The binder covered a surface formed by the target's C-terminal strand, the helix before it and a stretch near the N-terminus. The target was a CMP/dCMP-type deaminase domain-containing protein, and the binder a 65-residue minibinder. All structures and binding effects here were computed, and none was measured in a laboratory.

Target sequence: MTMNQRPSRPLTLMEVAELYAKRSTCSRAHVGVVIAHEGRILSTGYNGSPAGMPHCNHSDDPPDYPGCRTAVHAEANAIAFAAKHGIRLSDAELYTTFSPCLPCAQLIINAGICTVYIRNEYRTRDGEDLLEAASIDIIRV

Starting binder: MRRQRQRVDLTDPDYDLDKLPVDPSVPIQEIEFVDRNGVPFTYTGIARTQRRLRRLLRKIRRNFL

Predicted starting complex, target first:
Amino acid sequence: MTMNQRPSRPLTLMEVAELYAKRSTCSRAHVGVVIAHEGRILSTGYNGSPAGMPHCNHSDDPPDYPGCRTAVHAEANAIAFAAKHGIRLSDAELYTTFSPCLPCAQLIINAGICTVYIRNEYRTRDGEDLLEAASIDIIRV
Amino acid sequence: MRRQRQRVDLTDPDYDLDKLPVDPSVPIQEIEFVDRNGVPFTYTGIARTQRRLRRLLRKIRRNFL
């Protein structure tokens, strides 16, 4: 008899981040982020153009073009939303569907986020290496 | 960088985290565990003392139960 089939809190919050990733308009990557504390969602984000700007278009990019340069990363969007609305992120947990790049890792550290949950690896490890050096806990789901 | 890798059942509230063998000369601790539904998780972190690592693992255990 299985008494409890409900998903764990971290898995639940990562699945919410996956749902936000589906909102991404970037043709190259779909990344979703949830920032939570004590089980409550404080902020969310997905990669996309800055508010009021056109969606990115990669149809004319060469096949080896490195990523999208116009979209704001999901982590940065979630942190920026919290800043805009006066939401404290210190000691929070960040759930991201993809490993943060180096600039996003810098923002995560300075926002006071203490734990990062990651589903998929990024091409480089420099962001994760910085999080580790800053003693931020990394949990892969 | 050197890593100490271990598997721990964090769903067991009676598991004695004080007996977790931590080599303080190894900078990165990597702990594999599963939730009660068998979903795998991996903690990675720089644990500077056994006391800090145990406290973090107790915090993580609460979040998975």
């Amino acid at each position: 008899m299985t008494m409890n089939q409900r998903p764990s809190r971290p898995l639940t919050l990562m699945e919410v981040a996956e749902l936000y990733a589906k909102r991404s308009t970037c043709s190259r990557a779909h990344v979703g982020v949830v920032i939570a504390h004590e089980g409550r969602i404080l902020s969310t984000g997905y990669n996309g153009s800055p508010a009021g700007m056109p969606h990115c278009n990669h149809s004319d990019d060469p096949p080896d073009y490195p990523g999208c340069r116009t979209a704001v990363h999901a982590e940065a969007n979630a942190i920026a939303f919290a800043a805009k609305h006066g939401i404290r992120l210190s000691d929070a947990e960040l759930y991201t569907t993809f490993s943060p790049c180096l600039p996003c890792a810098q923002l995560i550290i300075n926002a006071g986020i203490c734990t990062v949950y990651i589903r998929n690896e990024y091409r480089t490890r420099d962001g994760e290496d910085l999080l580790e050096a800053a003693s931020i806990d990394i949990i892969r789901v | 960088m050197r890593r100490q890798r271990q598997r721990v059942d964090l769903t067991d509230p009676d598991y004695d985290l004080d007996k977790l063998p931590v080599d303080p000369s190894v900078p990165i601790q990597e702990i594999e565990f599963v939730d009660r539904n068998g979903v795998p998780f991996t903690y990675t972190g720089i644990a500077r003392t056994q006391r800090r690592l145990r406290r973090l693992l107790r915090k993580i255990r609460r979040n998975f139960l």

At the outset, the binder's third strand paired with the target's, with backbone hydrogen bonds from binder Thr42 and Thr44 to target Arg140 and Ile138. Each step was compared with the best design so far, called the template.

Step 1 combined Tyr43 to Asn with Thr44 to Leu, and the target was predicted to find this a far looser partner. No reliable pose emerged. Tyr43 had hydrogen-bonded to target Asp137 and lain against it and Ile139, a reach the shorter asparagine probably lacked. Thr44 belonged to the strand pairing, however, so either replacement could have mattered.

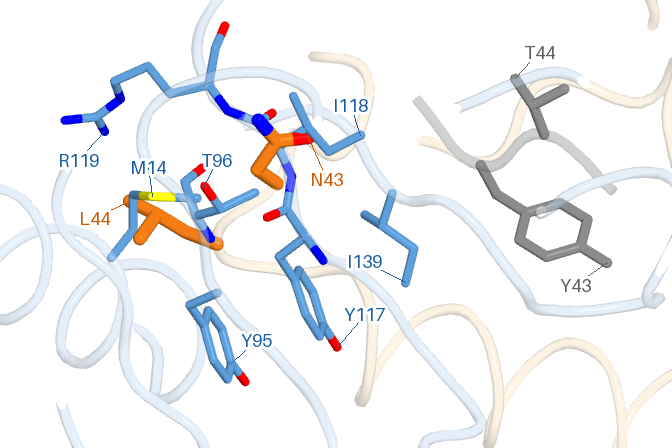
Tyr43 to Asn and Thr44 to Leu overlaid on the earlier pose near target Tyr117, Ile118 and Ile139, with old side chains gray, new ones orange and target residues blue. Throughout, dashed lines are the polar contacts of just the one model drawn; the text goes by what most predictions agree on, which may be fewer bonds.

In step 2, Phe41 to Trp with Asn63 to His made predicted binding stronger, and both entered the template. On the third strand, Phe41 had touched target Pro10, Ile139 and Val141; the larger indole also reached Leu11 and Tyr117, plausibly covering this nonpolar patch better. In the binder's helix, Asn63 had only grazed the target, whereas histidine rested on Pro10 and Glu93 and hydrogen-bonded to Tyr117. The gain belonged to the pair.

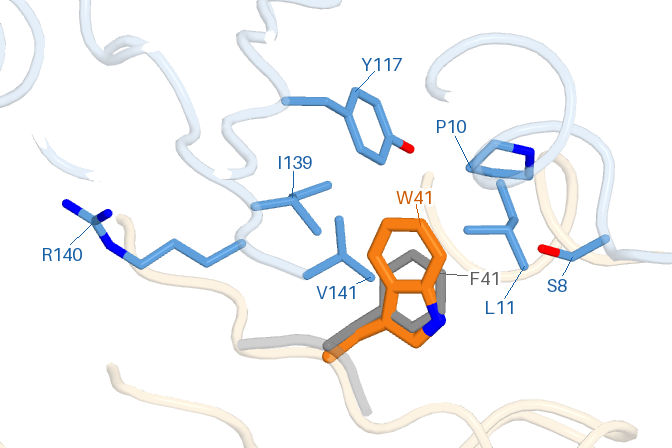
Phe41 to Trp beside target Pro10, Leu11, Tyr117, Ile139 and Val141.

Step 3 tried Asp35 to Arg and Thr42 to Ser, and computed affinity came out far behind the template's. The variant had no dependable pose. Asp35, on the second strand, had only brushed target Ser8, while Thr42 paired with Arg140. Serine could offer the same backbone bond but favors strands less, so either weaker pairing or the charge reversal might have been responsible.

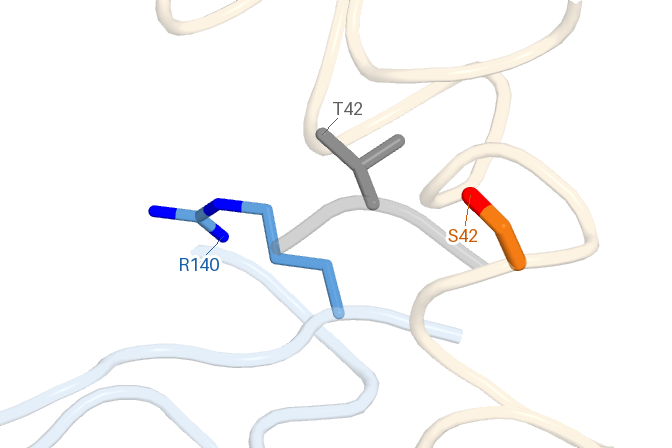
Thr42 to Ser overlaid on the earlier pose beside target Arg140.

After Lys59 to Tyr in step 4, the binder was predicted to hold the target far more loosely than the template did. This helix lysine had merely skimmed target Cys114, Thr115 and Asp137. With no trustworthy pose for the variant, the contacts left the drop unexplained.

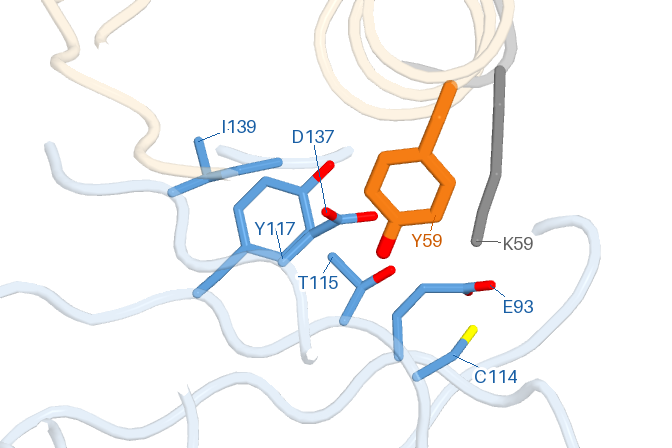
Lys59 to Tyr overlaid on the earlier pose near target Thr115, Tyr117 and Asp137.

With Asn37 to Asp, Thr42 to Tyr and Tyr43 to Met in step 5, the binder was expected to be a much looser partner. It could not be placed with confidence. Loop residue Asn37 had hydrogen-bonded to the backbone of target Arg6, and aspartate lacks its side-chain donor. Methionine likewise lacks the hydroxyl suited to target Asp137. With the pairing residue Thr42 also changed, no single cause stood out.

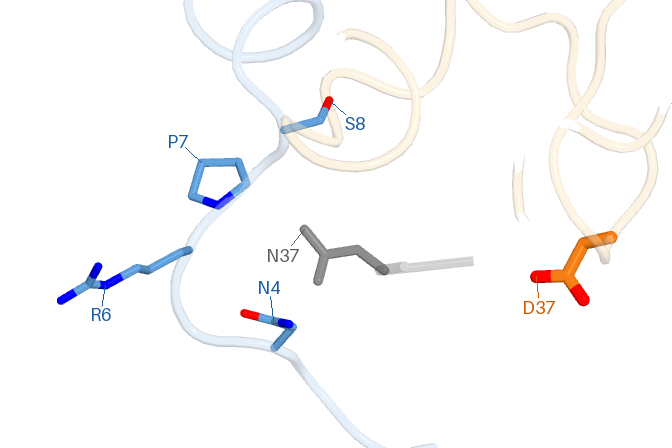
Asn37 to Asp overlaid on the earlier pose near target Asn4, Arg6 and Ser8.

Step 6 paired Lys59 to Tyr with His63 to Asn, which strengthened predicted binding and gave a new template. Tyr59 took over the hydrogen bond to target Tyr117, while the restored Asn63 only skirted Ser8, Arg9 and Pro10. The same tyrosine had fared badly alongside His63 in step 4. Positions 59 and 63 lie a helical turn apart, so the two rings may have competed for the space by Tyr117.

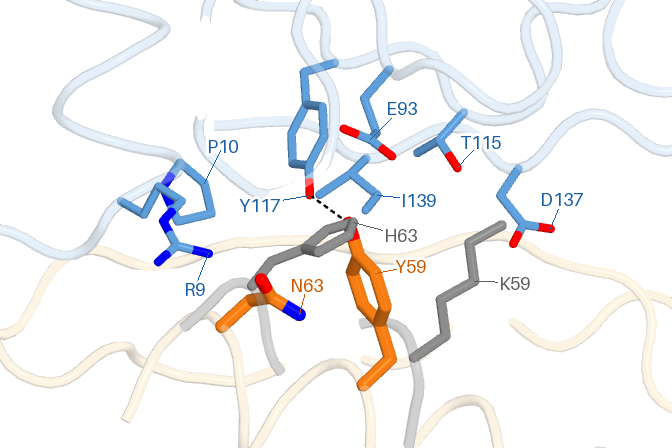
Lys59 to Tyr and His63 to Asn near target Pro10, Glu93 and Tyr117.

For Asp35 to Ser with Arg36 to Pro in step 7, modelled affinity fell far short of the template's. No credible pose was found. Asp35 had made only glancing contact with target Ser8 and Leu11, and Arg36 had sat near the like-charged Arg6. Any relief from that repulsion was perhaps outweighed by proline distorting the loop, or by losing the aspartate.

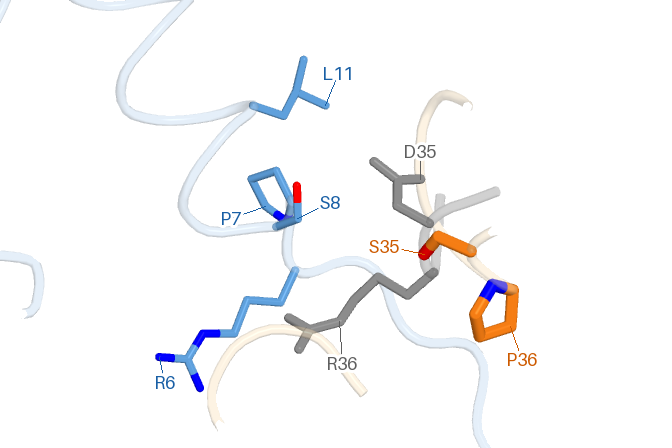
Asp35 to Ser and Arg36 to Pro near target Arg6, Ser8 and Leu11.

After Pro21 to Val in step 8, the modelled hold on the target was looser than the template's. Neither residue made lasting target contact from this loop. Elsewhere, binder Asn37 lost its bond to the backbone of target Ser8, and binder Arg36 moved away from Arg6. Any effect was presumably indirect, through the binder's shape.

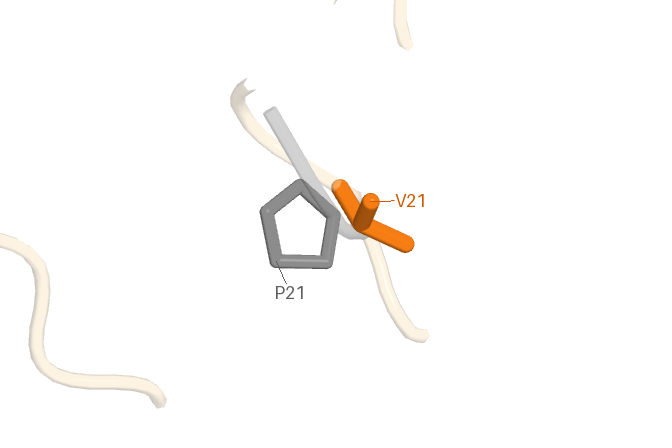
Pro21 to Val, with no target residue near enough to draw.

Step 9 brought Ser25 to Asp, Trp41 to Phe and Tyr59 to Lys, and the target was predicted to find the result a looser partner. Position 25 stayed clear of the interface. Phe41 gave up target Leu11 and Tyr117, and Lys59 exchanged the hydrogen bond to Tyr117 for a faint touch on Glu93. Losing both contacts with Tyr117 was a plausible cause, though the replacements were not separated.

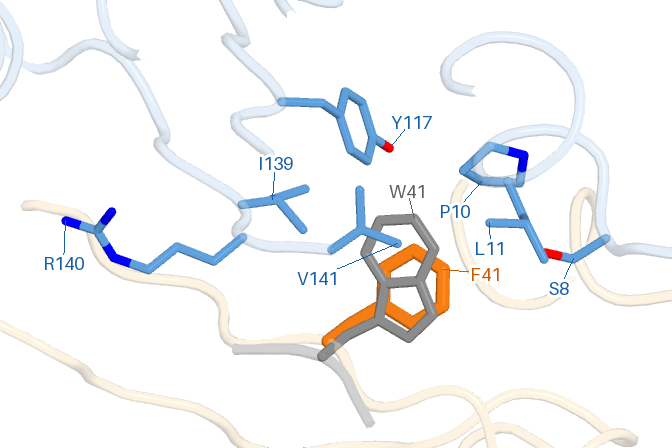
Trp41 to Phe beside target Pro10, Leu11, Tyr117 and Ile139.

In step 10, Leu17 to Pro made binding stronger on this prediction and was carried forward. Neither side chain steadily touched the target. Binder Arg5 replaced Arg3 in a salt bridge with target Glu132, binder Ile28 settled against that glutamate, and binder Arg2 came near the like-charged Arg125. Proline may have stiffened its loop and shifted these residues, but no direct contact explained the gain.

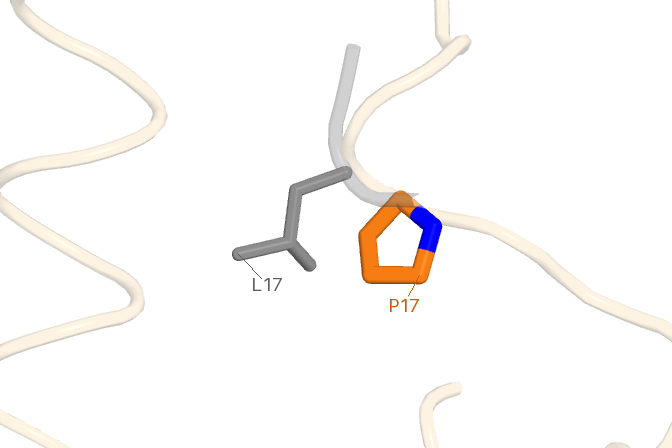
Leu17 to Pro, with the old binder overlaid on the new pose and no target residue near enough to draw.

The step 11 variant, Asp12 to Asn with Tyr59 to Lys, came out behind the template in predicted affinity. Loop position 12 had no persistent target contact either way. Lys59 formed a salt bridge with target Asp137, but the bond to Tyr117 disappeared. As in step 9, this suggested that tyrosine served better when Asn63 was its neighbor, although Asn12 could have contributed.

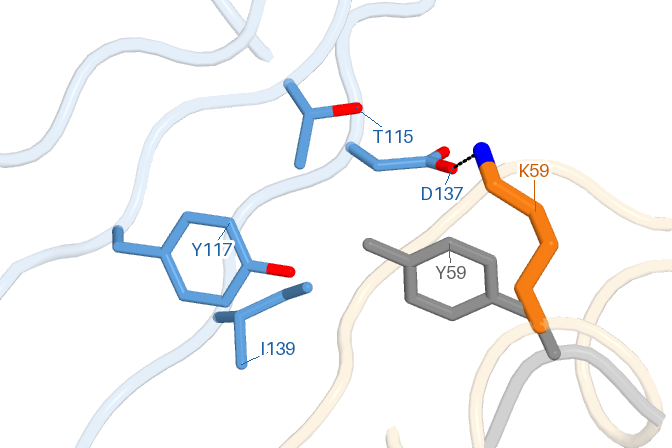
Tyr59 to Lys near target Tyr117 and Asp137.

After Asn37 to Tyr and Tyr43 to Trp in step 12, the binder was expected to grip far more loosely than the template. Its placement was unreliable. Asn37 had touched target Met3 and bonded to the backbone of Gln5, Arg6 and Ser8, a role suited to a compact amide. Tryptophan kept an aromatic ring at position 43 but probably could not reproduce tyrosine's fit against target Asp137 and Ile139. Either might have caused the drop.

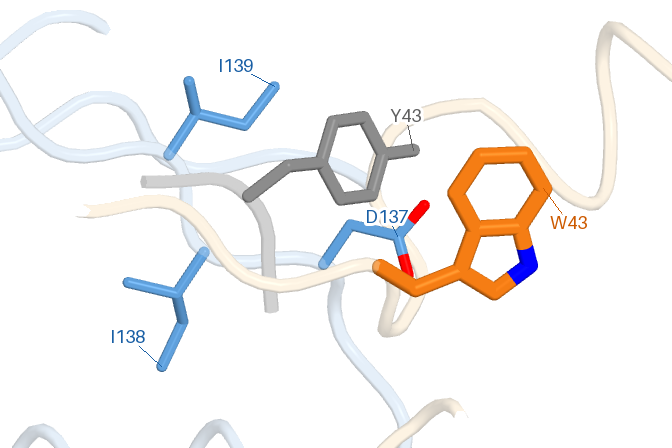
Tyr43 to Trp overlaid on the earlier pose beside target Asp137, Ile138 and Ile139.

Step 13 introduced Ile28 to Gln, Thr42 to Phe and Tyr43 to Leu, making a far looser predicted partner. No convincing pose resulted. Ile28, on the second strand, had leaned on target Glu132, Thr42 had paired with Arg140, and leucine could not supply Tyr43's hydrogen bond to Asp137. Every variant altering Thr42 or Tyr43 had fared very poorly, though always with other replacements present.

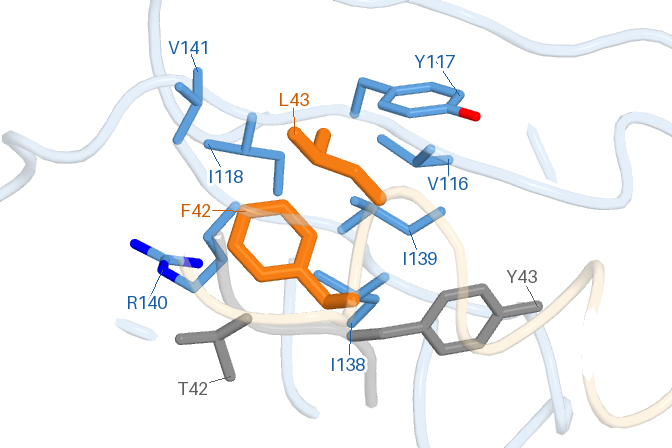
Thr42 to Phe and Tyr43 to Leu overlaid on the earlier pose near target Ile138, Ile139 and Arg140.

In step 14, Trp41 to Val made computed binding far weaker. The variant lacked a reliable pose. Tryptophan had spanned target Pro10, Leu11, Tyr117, Ile139 and Val141, and valine, though nonpolar and comfortable in strands, was probably too small to cover them. This lone replacement showed how much the predicted interface depended on position 41.

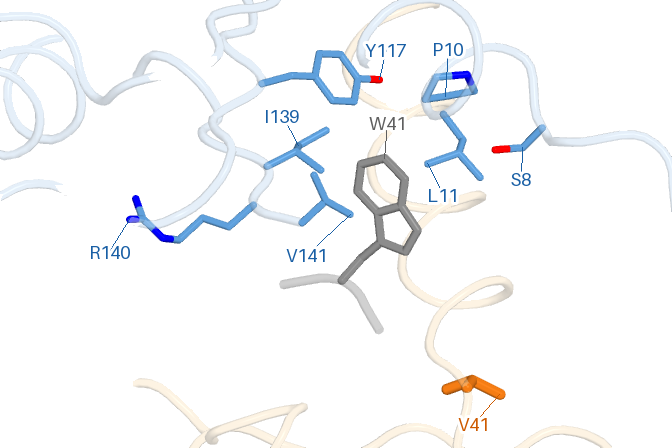
Trp41 to Val overlaid on the earlier pose near target Pro10, Leu11, Tyr117, Ile139 and Val141.

With Arg5 to Ile, Ile46 to Lys and Leu56 to Lys in step 15, predicted affinity came out ahead, and all three joined the template. At third-strand position 46, lysine kept the packing on target Ser135 and added hydrogen bonds to it and to the backbone of Ala133. In the helix, Lys56 formed a salt bridge with Asp137, which leucine had scarcely reached. First-strand position 5 lost its bridge to Glu132, but binder Arg3 resumed that role. The lysines seemed to suit this polar edge, though neither was tested alone.

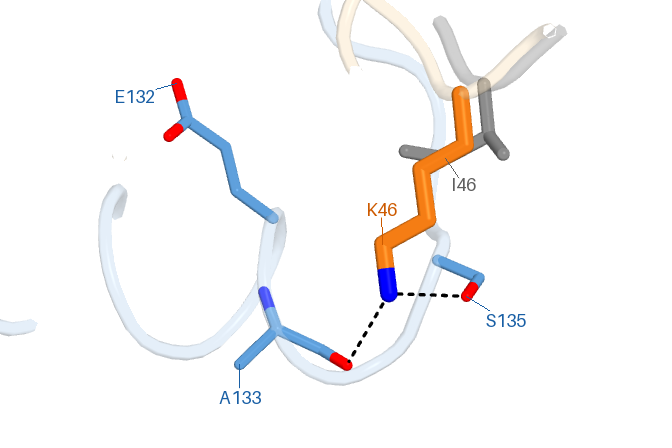
Ile46 to Lys near target Glu132, Ala133 and Ser135.

After Pro13 to Leu and Lys46 to Leu in step 16, the binder's predicted hold was looser than the template's. Loop position 13 stayed off the target. Leu46 lost the hydrogen bonds to target Ala133 and Ser135 and only grazed Ser135 and Asp137. That supported a polar side chain here, although removing the proline might also have mattered.

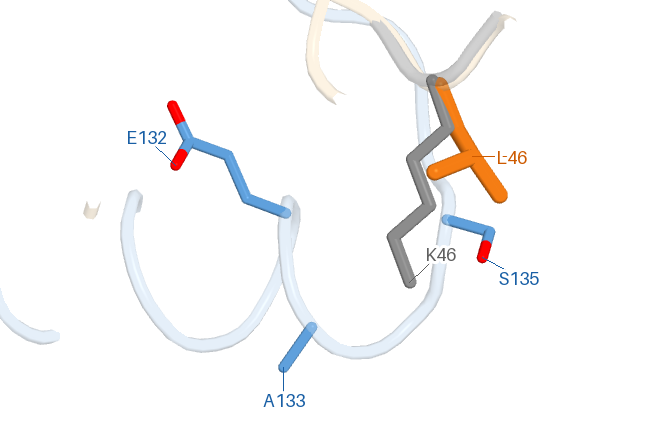
Lys46 to Leu near target Glu132, Ala133 and Ser135.

The step 15 design was the best overall, with a confidently modelled interface and far better predicted binding than the start. It carried Arg5 to Ile, Leu17 to Pro, Phe41 to Trp, Ile46 to Lys, Leu56 to Lys and Lys59 to Tyr.

Final binder: MRRQIQRVDLTDPDYDPDKLPVDPSVPIQEIEFVDRNGVPWTYTGKARTQRRLRRKLRYIRRNFL

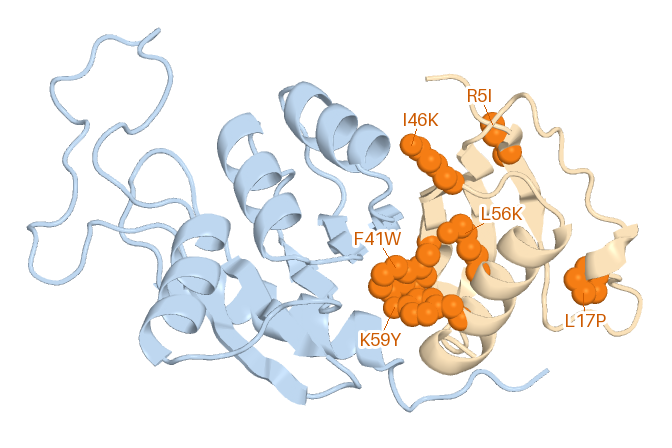
The final complex, with the target pale blue, the binder pale orange and side chains that differ from the start as orange spheres.

The predictions favored a binder that paired with the target's last strand through Thr42 and Thr44, with a large aromatic, preferably tryptophan, at binder position 41 over target Pro10, Leu11, Tyr117, Ile139 and Val141. They favored keeping binder Tyr43 against Asp137 and Ile139, and Asn37 along the target's N-terminal backbone. Binder Tyr59 suited target Tyr117 when accompanied by Asn63. The polar edge appeared to want long, positive side chains: binder Lys46 by Ala133 and Ser135, Lys56 by Asp137, and an arginine by Glu132. Away from the interface, prolines at 17 and 21 were preferred. The predictions argued against a small residue at 41, against Tyr59 together with His63 and, on evidence from combined replacements only, against disturbing binder positions 35 to 37 or 42 to 44.